# Side-chain swaps in a minibinder for alpha-ribazole phosphatase

The target was a bacterial alpha-ribazole phosphatase.

Target sequence: MKELYLMRHGQTLFNTLNKIQGWCDSPLTELGKSQARLAGEMLHAIPFDHYYCSTAERSSDTLELVAPGASYTRLKGLKERYFSVFEGESESLNPAMADYDAVFTKYGGESGEDVARRVVTTLTEIMEKPDHQCVLAVSHAGACMTFLGRWINPEQVLQDRRFSNCAVLHFTYDQGNFTFVEMLNIDGVKEHE

Starting binder sequence: SSEEEEAEEQRILEAVLEVLIPIFDEIFGNEELSDEEAHEKFKKHYRKYTKDLNPKVKMEVRRVIFSKMVLKFPDAPFDEVKDMADRLQ

In silico complex, binder last:
């Protein structure tokens, strides 16, 4: 049974400023770097054989801290939703949920379906490769949630928690089908003293 | 509690939108009004129903009304629609 671990990048400057961050980018904060290192400790016993991230620097910086020294591949298919003219604007400009796709696509952004199609295609192509038995991929909040929603209702997974920075969605993969296993969270992970 | 505060904020939000959305649709659906006339008329209602809201609820009302303006003015540049929404306040 092949396994996929899909992670959200660590906290960035724009996360702390509540700015819309899709294809635009900002650096990891010091907390974001600490989150990535804790995620590395959380995952260290898992025998990953291949590593991927999106083409966003926040994604590759996270991966390098999670798995120092690992060779990895950057993929455009794992990028966050494109928000067009909203990129860098305050999150207070986010449209109401019911109008999310209509508003963003009006200005040339991506719909949820656009994101889902490319993320599902990308992750399926990854998991179909020979010698890919246990994969770590670093992506983004919206991309991860949109992918999760293809397989299970995200509300059942999150309940009263948010999908936090460096949280990990664990799936098994078999013949085009992803089965959700669990969400891993760094909240209970502490450095051994 | 935080859950009780969120539930109350949601109830207030729904009540305000139940008033403002039909008003928006009536005013901006009136072909006898110019866009500026419609905007001035709606602004009075928007300010009346939002002036005493806490910041979180006020922001959510703004999100919904901004979305409606974006969809109502399909050919307007983003900056113009954002300015129209900002001038409601």
């Amino acid at each position: 049974m092949k396994e996929l671990y899909l992670m959200r990048h660590g906290q960035t400057l724009f996360n702390t400023l509540n700015k819309i961050q899709g294809w635009c980018d900002s650096p990891l904060t010091e907390l974001g770097k600490s989150q990535a290192r804790l995620a590395g400790e959380m995952l260290h016993a898992i025998p990953f054989d291949h590593y991927y991230c999106s083409t966003a620097e926040r994604s590759s910086d996270t991966l390098e801290l999670v798995a120092p020294g690992a060779s990895y591949t950057r993929l455009k298919g794992l990028k966050e939703r494109y928000f067009s003219v909203f990129e860098g604007e305050s999150e207070s400009l986010n449209p109401a949920m019911a109008d999310y796709d209509a508003v963003f696509t009006k200005y040339g952004g991506e719909s949820g379906e656009d994101v889902a199609r490319r993320v599902v295609t990308t992750l399926t192509e990854i998991m179909e490769k020979p010698d890919h038995q246990c994969v770590l991929a670093v992506s983004h909040a919206g991309a991860c949630m949109t992918f999760l929603g293809r397989w299970i209702n995200p509300e059942q997974v999150l309940q009263d928690r948010r999908f936090s920075n460096c949280a990990v969605l664990h799936f098994t993969y078999d013949q085009g089908n992803f089965t959700f296993v669990e969400m891993l969270n760094i909240d209970g992970v502490k450095e051994h003293e | 509690s935080s859950e009780e505060e969120e539930a109350e904020e949601q109830r207030i939000l729904e009540a305000v939108l139940e008033v403002l959305i039909p008003i928006f649709d009536e005013i901006f659906g009136n072909e006898e009004l110019s866009d500026e006339e419609a905007h001035e008329k709606f602004k009075k209602h928007y300010r009346k129903y939002t002036k005493d809201l806490n910041p979180k609820v006020k922001m959510e009302v703004r999100r919904v009304i901004f979305s409606k303006m974006v969809l109502k003015f399909p050919d307007a540049p983003f900056d113009e629609v954002k300015d129209m929404a900002d001038r409601l306040q």

All structures and binding effects described here were predicted by computation, not measured.

## Helix 3 and the loop after it

Step 1 combined R62->F and V70->A in the binder's third helix, and predicted binding was much stronger. R62 had only grazed target S92 and L93, whereas F62 packed against L93, a plausible match of aromatic ring and hydrophobic side chain. A70 kept valine's contacts with target V103 and Y107 but lost those with K106. Binder V64 also gained contact with target A96, and binder L71 with target V103, so the helix may have settled closer. Neither swap could be credited alone, and both entered the template, the best design so far.

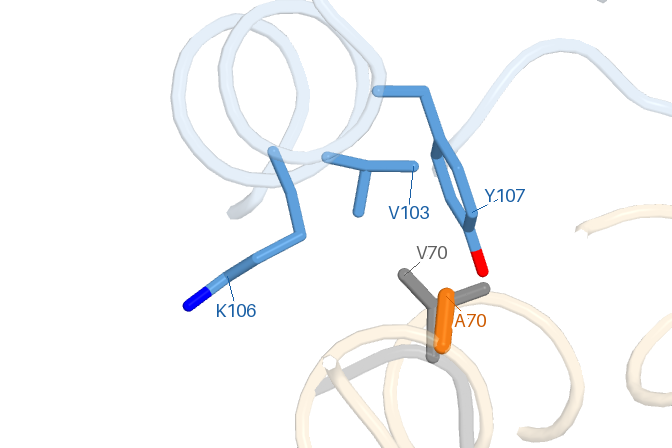
Binder V70->A, with the old side chain in gray, the new one in orange and target V103, K106 and Y107 in blue. The close-ups each come from a single predicted structure, whose polar contacts are dashed; the text counts only contacts that most of the models share.

Step 2, M69->L in the same helix, was predicted to be deleterious. Neither side chain kept a stable contact with the target, so the contacts did not explain the loss. The template retained M69.

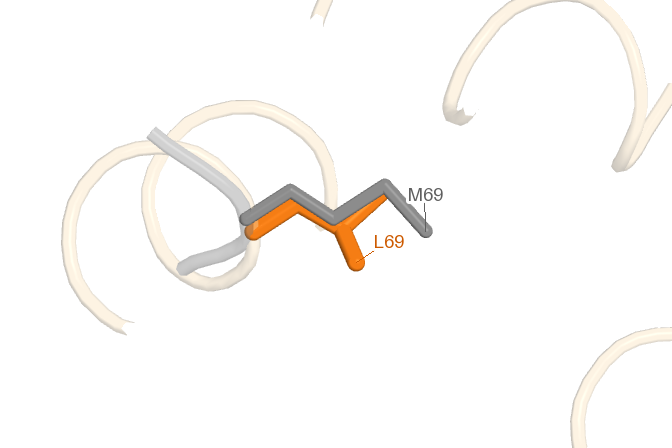
Binder M69->L, with no target residue near enough to draw.

In step 3, L71->V was far inferior by the score. Leucine had rested against target D99, A102 and V103, while the valine variant could not be placed reliably on the target. The shorter, branched side chain may have lacked reach or suited the helix poorly. L71 stayed.

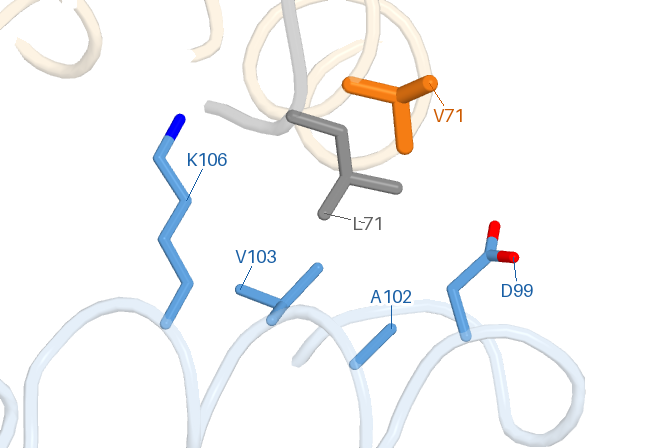
Binder L71->V beside target D99, A102, V103 and K106.

Step 4 tried A70->L, which weakened predicted binding. Leucine still touched target Y107 but exchanged V103 for target F86, and binder F66 lost its own contact with that ring. The larger side chain probably intruded on its neighbor's space, and the swap was dropped.

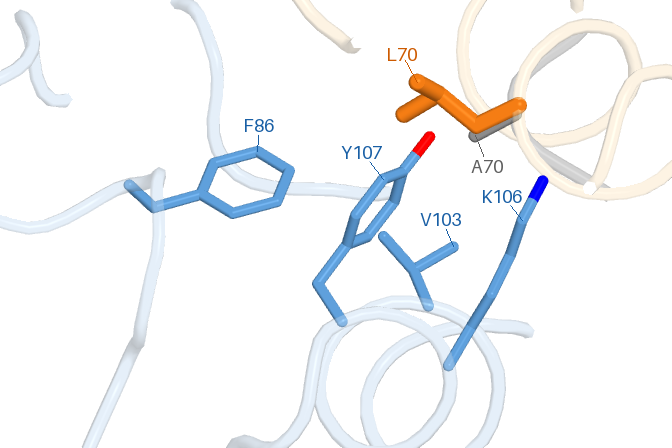
Binder A70->L with target F86, V103, K106 and Y107.

Step 5 made F73->L in the loop after helix 3 and was predicted to be beneficial. F73 had no persistent target contact, but L73 formed a hydrogen bond from its backbone to target K106. Because the leucine side chain took no part in that bond, it may have helped indirectly by letting the loop shift. L73 joined the template.

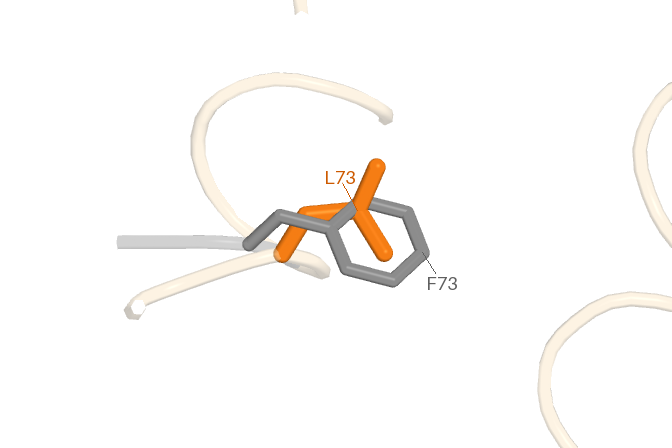
Binder F73->L, with no target residue within drawing range.

Step 6 paired M59->K with A70->V, and the result was inferior by the score. K59 gave up methionine's packing against target S92, and binder R63 lost its hydrogen bond to the backbone of target E91. In this template A70 touched target Y107 and bonded through its backbone to K106; valine did the same and added V103. The lost contacts pointed toward the lysine, but the effects of the two swaps were not separated. Neither was kept.

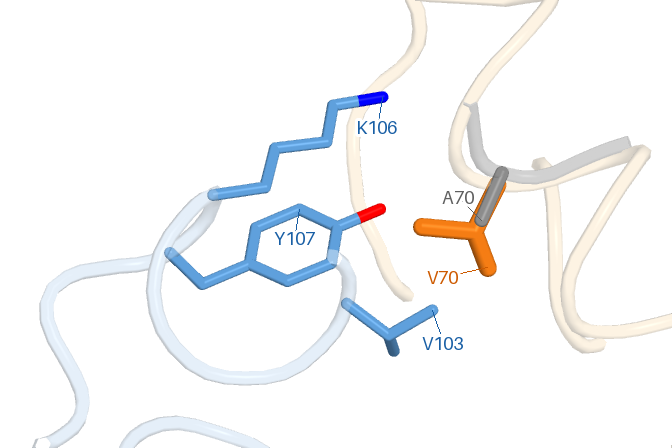
Binder A70->V facing target V103, K106 and Y107.

## Helix 2 and the patch around target L93

With F66->M in step 7, predicted binding was weaker. The helix 3 ring had lain against target F86 and L93, and methionine held neither. Packing also disappeared between binder F62 and target L93, binder V64 and target A96, and binder A70 and target Y107, although the backbone of binder A76 gained a hydrogen bond to Y107. Such scattered losses suggested that the ring helped seat the whole helix. F66 remained.

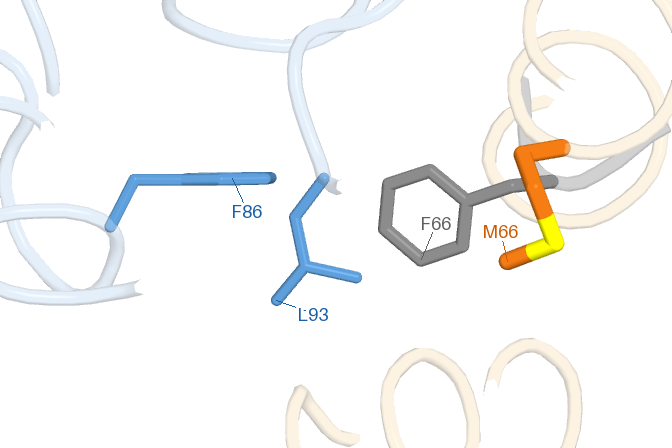
Binder F66->M next to target F86 and L93.

Step 8, K43->S in helix 2, was predicted to be neutral. Neither lysine nor serine engaged the target consistently, which fitted a position outside the interface. The template was unchanged.

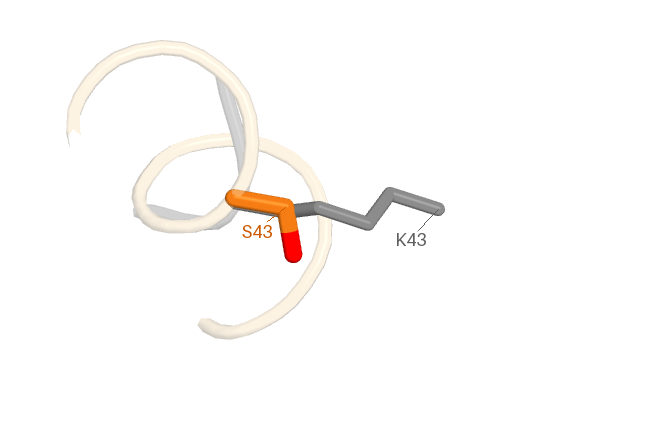
Binder K43->S, with no target residue close enough to show.

Step 9 introduced D86->Y in the binder's fourth helix and was superior by the score. The aspartate had no lasting target partner, whereas tyrosine packed against target L93, already contacted by binder F62 and F66. A large ring could plausibly cover more of that leucine than a short, charged side chain. Y86 was carried forward.

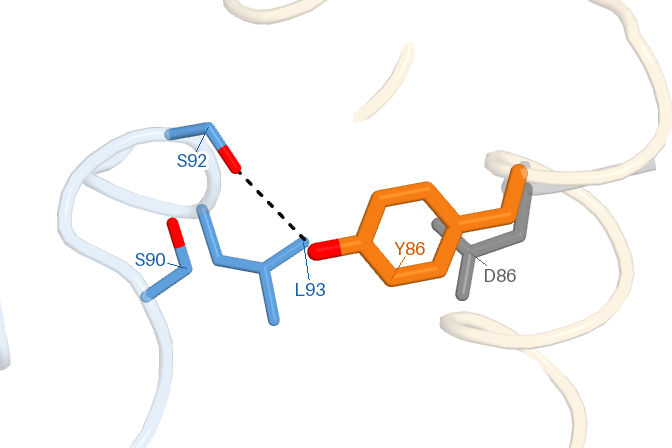
Binder D86->Y near target S90, S92 and L93.

F66->I, in step 10, was predicted to be deleterious. Isoleucine held target L93 but no longer reached target F86, and binder F62 came away from L93. New hydrogen bonds linked binder R63, S67 and A76 to target A96, D99 and Y107, respectively, but apparently did not compensate. Together with the methionine result, this suggested that the site favored phenylalanine's size and flat shape over hydrophobicity alone. The template kept F66.

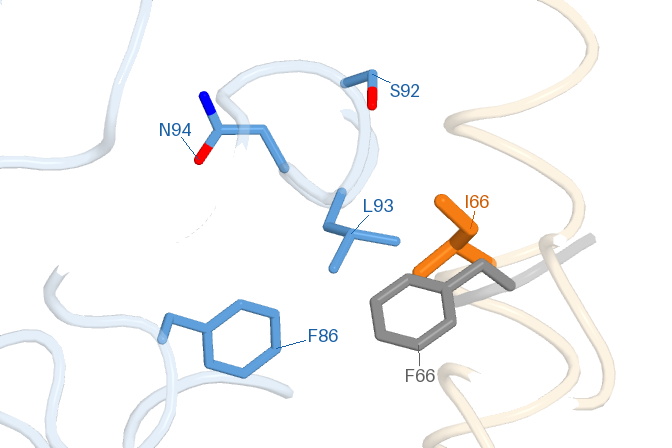
Binder F66->I among target F86, S92, L93 and N94.

## The edge near target K106

Step 11 placed P74->V in the binder loop, and predicted binding became much weaker. Both residues merely brushed target K106. The losses lay elsewhere: binder F62 and A70 stopped packing against target L93 and Y107, respectively, and binder R63 lost its bond to the target E91 backbone. Proline's rigidity may have supported a loop shape that positioned helix 3. P74 was retained.

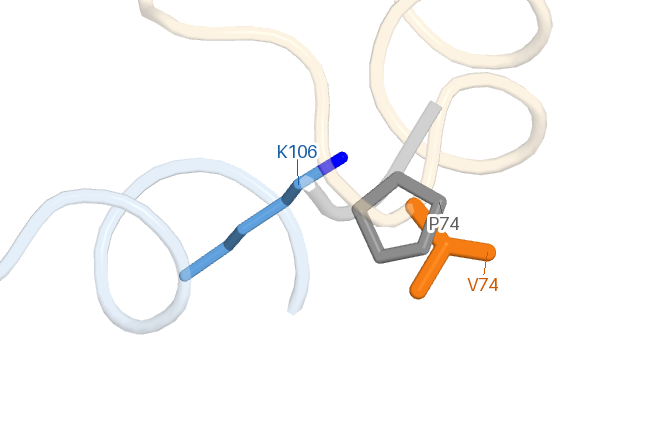
Binder P74->V beside target K106.

In step 12, L71->A was predicted to be strongly deleterious. Leucine's packing across target D99, A102 and V103 gave way to a glancing contact with K106, although binder F62 gained target S92. Alanine suits helices well, so the simplest inference from both the alanine and valine variants was that this position needed leucine's reach. The swap was discarded.

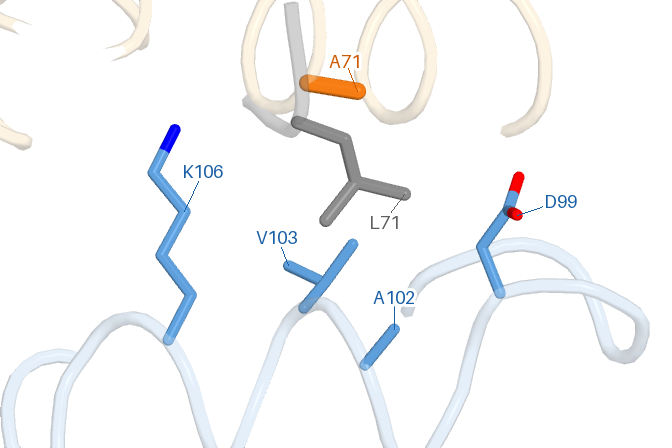
Binder L71->A with target D99, A102, V103 and K106.

## Both ends of the helix 3 contact

Step 13 brought together F62->K and A70->G, and the pair was far inferior by the score. F62 had covered target L93, while A70 had touched target V103 and Y107 and bonded to K106. The variant had no dependable bound arrangement from which to read new contacts. A charge beside the hydrophobic patch, glycine's flexibility and missing methyl group, or both swaps could have been responsible. Neither entered the template.

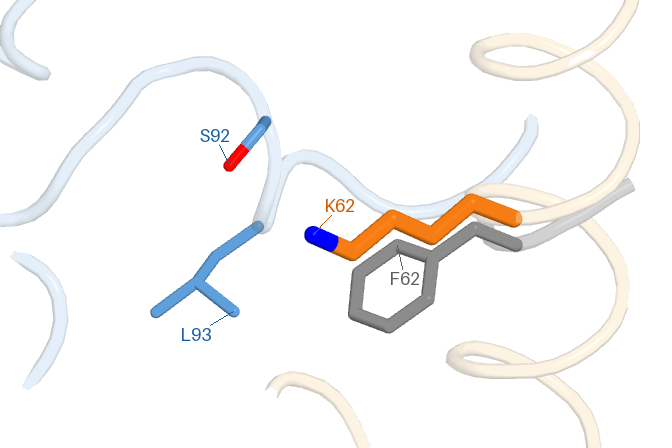
Binder F62->K near target S92 and L93.

Step 14 combined P74->V with D79->E in helix 4, giving weaker predicted binding. Where proline had skimmed target K106, V74 bonded to it through the backbone; position 79 had no stable target contact before or after. Binder R63 and Y86 gained packing against target A96 and S90, respectively, and binder Q89 hydrogen-bonded to target S92, but binder A70 lost target Y107. The penalty was milder than for P74->V alone, so E79 may have compensated indirectly. Both swaps were left out.

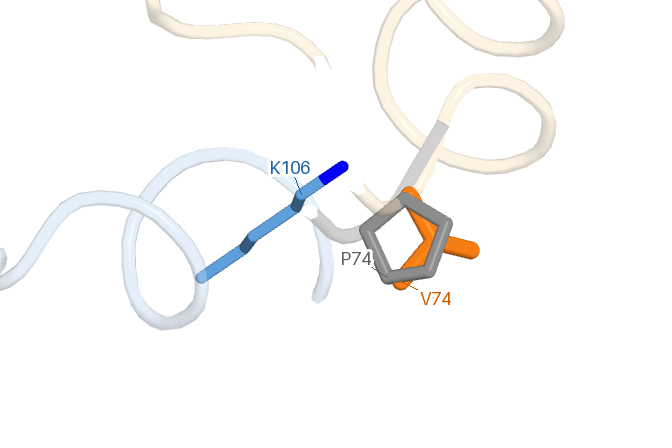
Binder P74->V shown with target K106.

Step 15, M59->N, was predicted to be neutral, and the template stayed as it was. Asparagine lost methionine's packing against target S92 at no clear cost, suggesting that this contact mattered little. The decline in step 6 therefore more likely reflected lysine itself, the accompanying V70, or their combination.

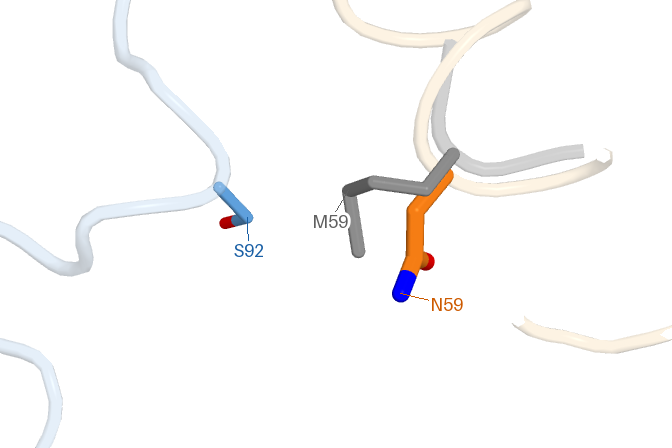
Binder M59->N beside target S92.

## The interface as a whole

The best design in the series was the template from step 9, carrying R62->F, V70->A, F73->L and D86->Y. Its interface was modeled with confidence, and its predicted binding was much stronger than that of the starting design.

Final binder sequence: SSEEEEAEEQRILEAVLEVLIPIFDEIFGNEELSDEEAHEKFKKHYRKYTKDLNPKVKMEVFRVIFSKMALKLPDAPFDEVKDMAYRLQ

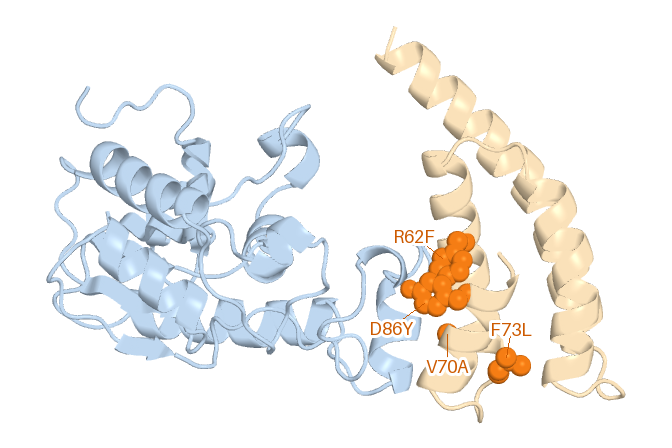
The final complex, with the target in pale blue, the binder in pale orange and side chains that differ from the start as orange spheres.

The predictions favored aromatic cover for the target's hydrophobic loop residues: binder F66 against target F86 and L93, with binder F62 and Y86 also on L93. Toward target V103, they favored leucine's reach at binder position 71 and a small alanine at 70, although A70 and F62 showed their benefit only as a pair. In the binder loop near target K106, they preferred L73 and P74.

Several unvaried positions completed the interface. Binder R63 and S67 hydrogen-bonded to the target backbone at E91 and A96, and binder V64 touched A96. Binder F78 lay against target V85, F86, E89 and Y107, and binder K82 formed a salt bridge with target E89.

Binder positions 43 and 59 tolerated serine and asparagine, respectively. The predictions disfavored shortening L71, replacing the F66 ring with methionine or isoleucine, placing leucine at 69 or 70, exchanging P74 for valine, and combining K62 with G70 or K59 with V70.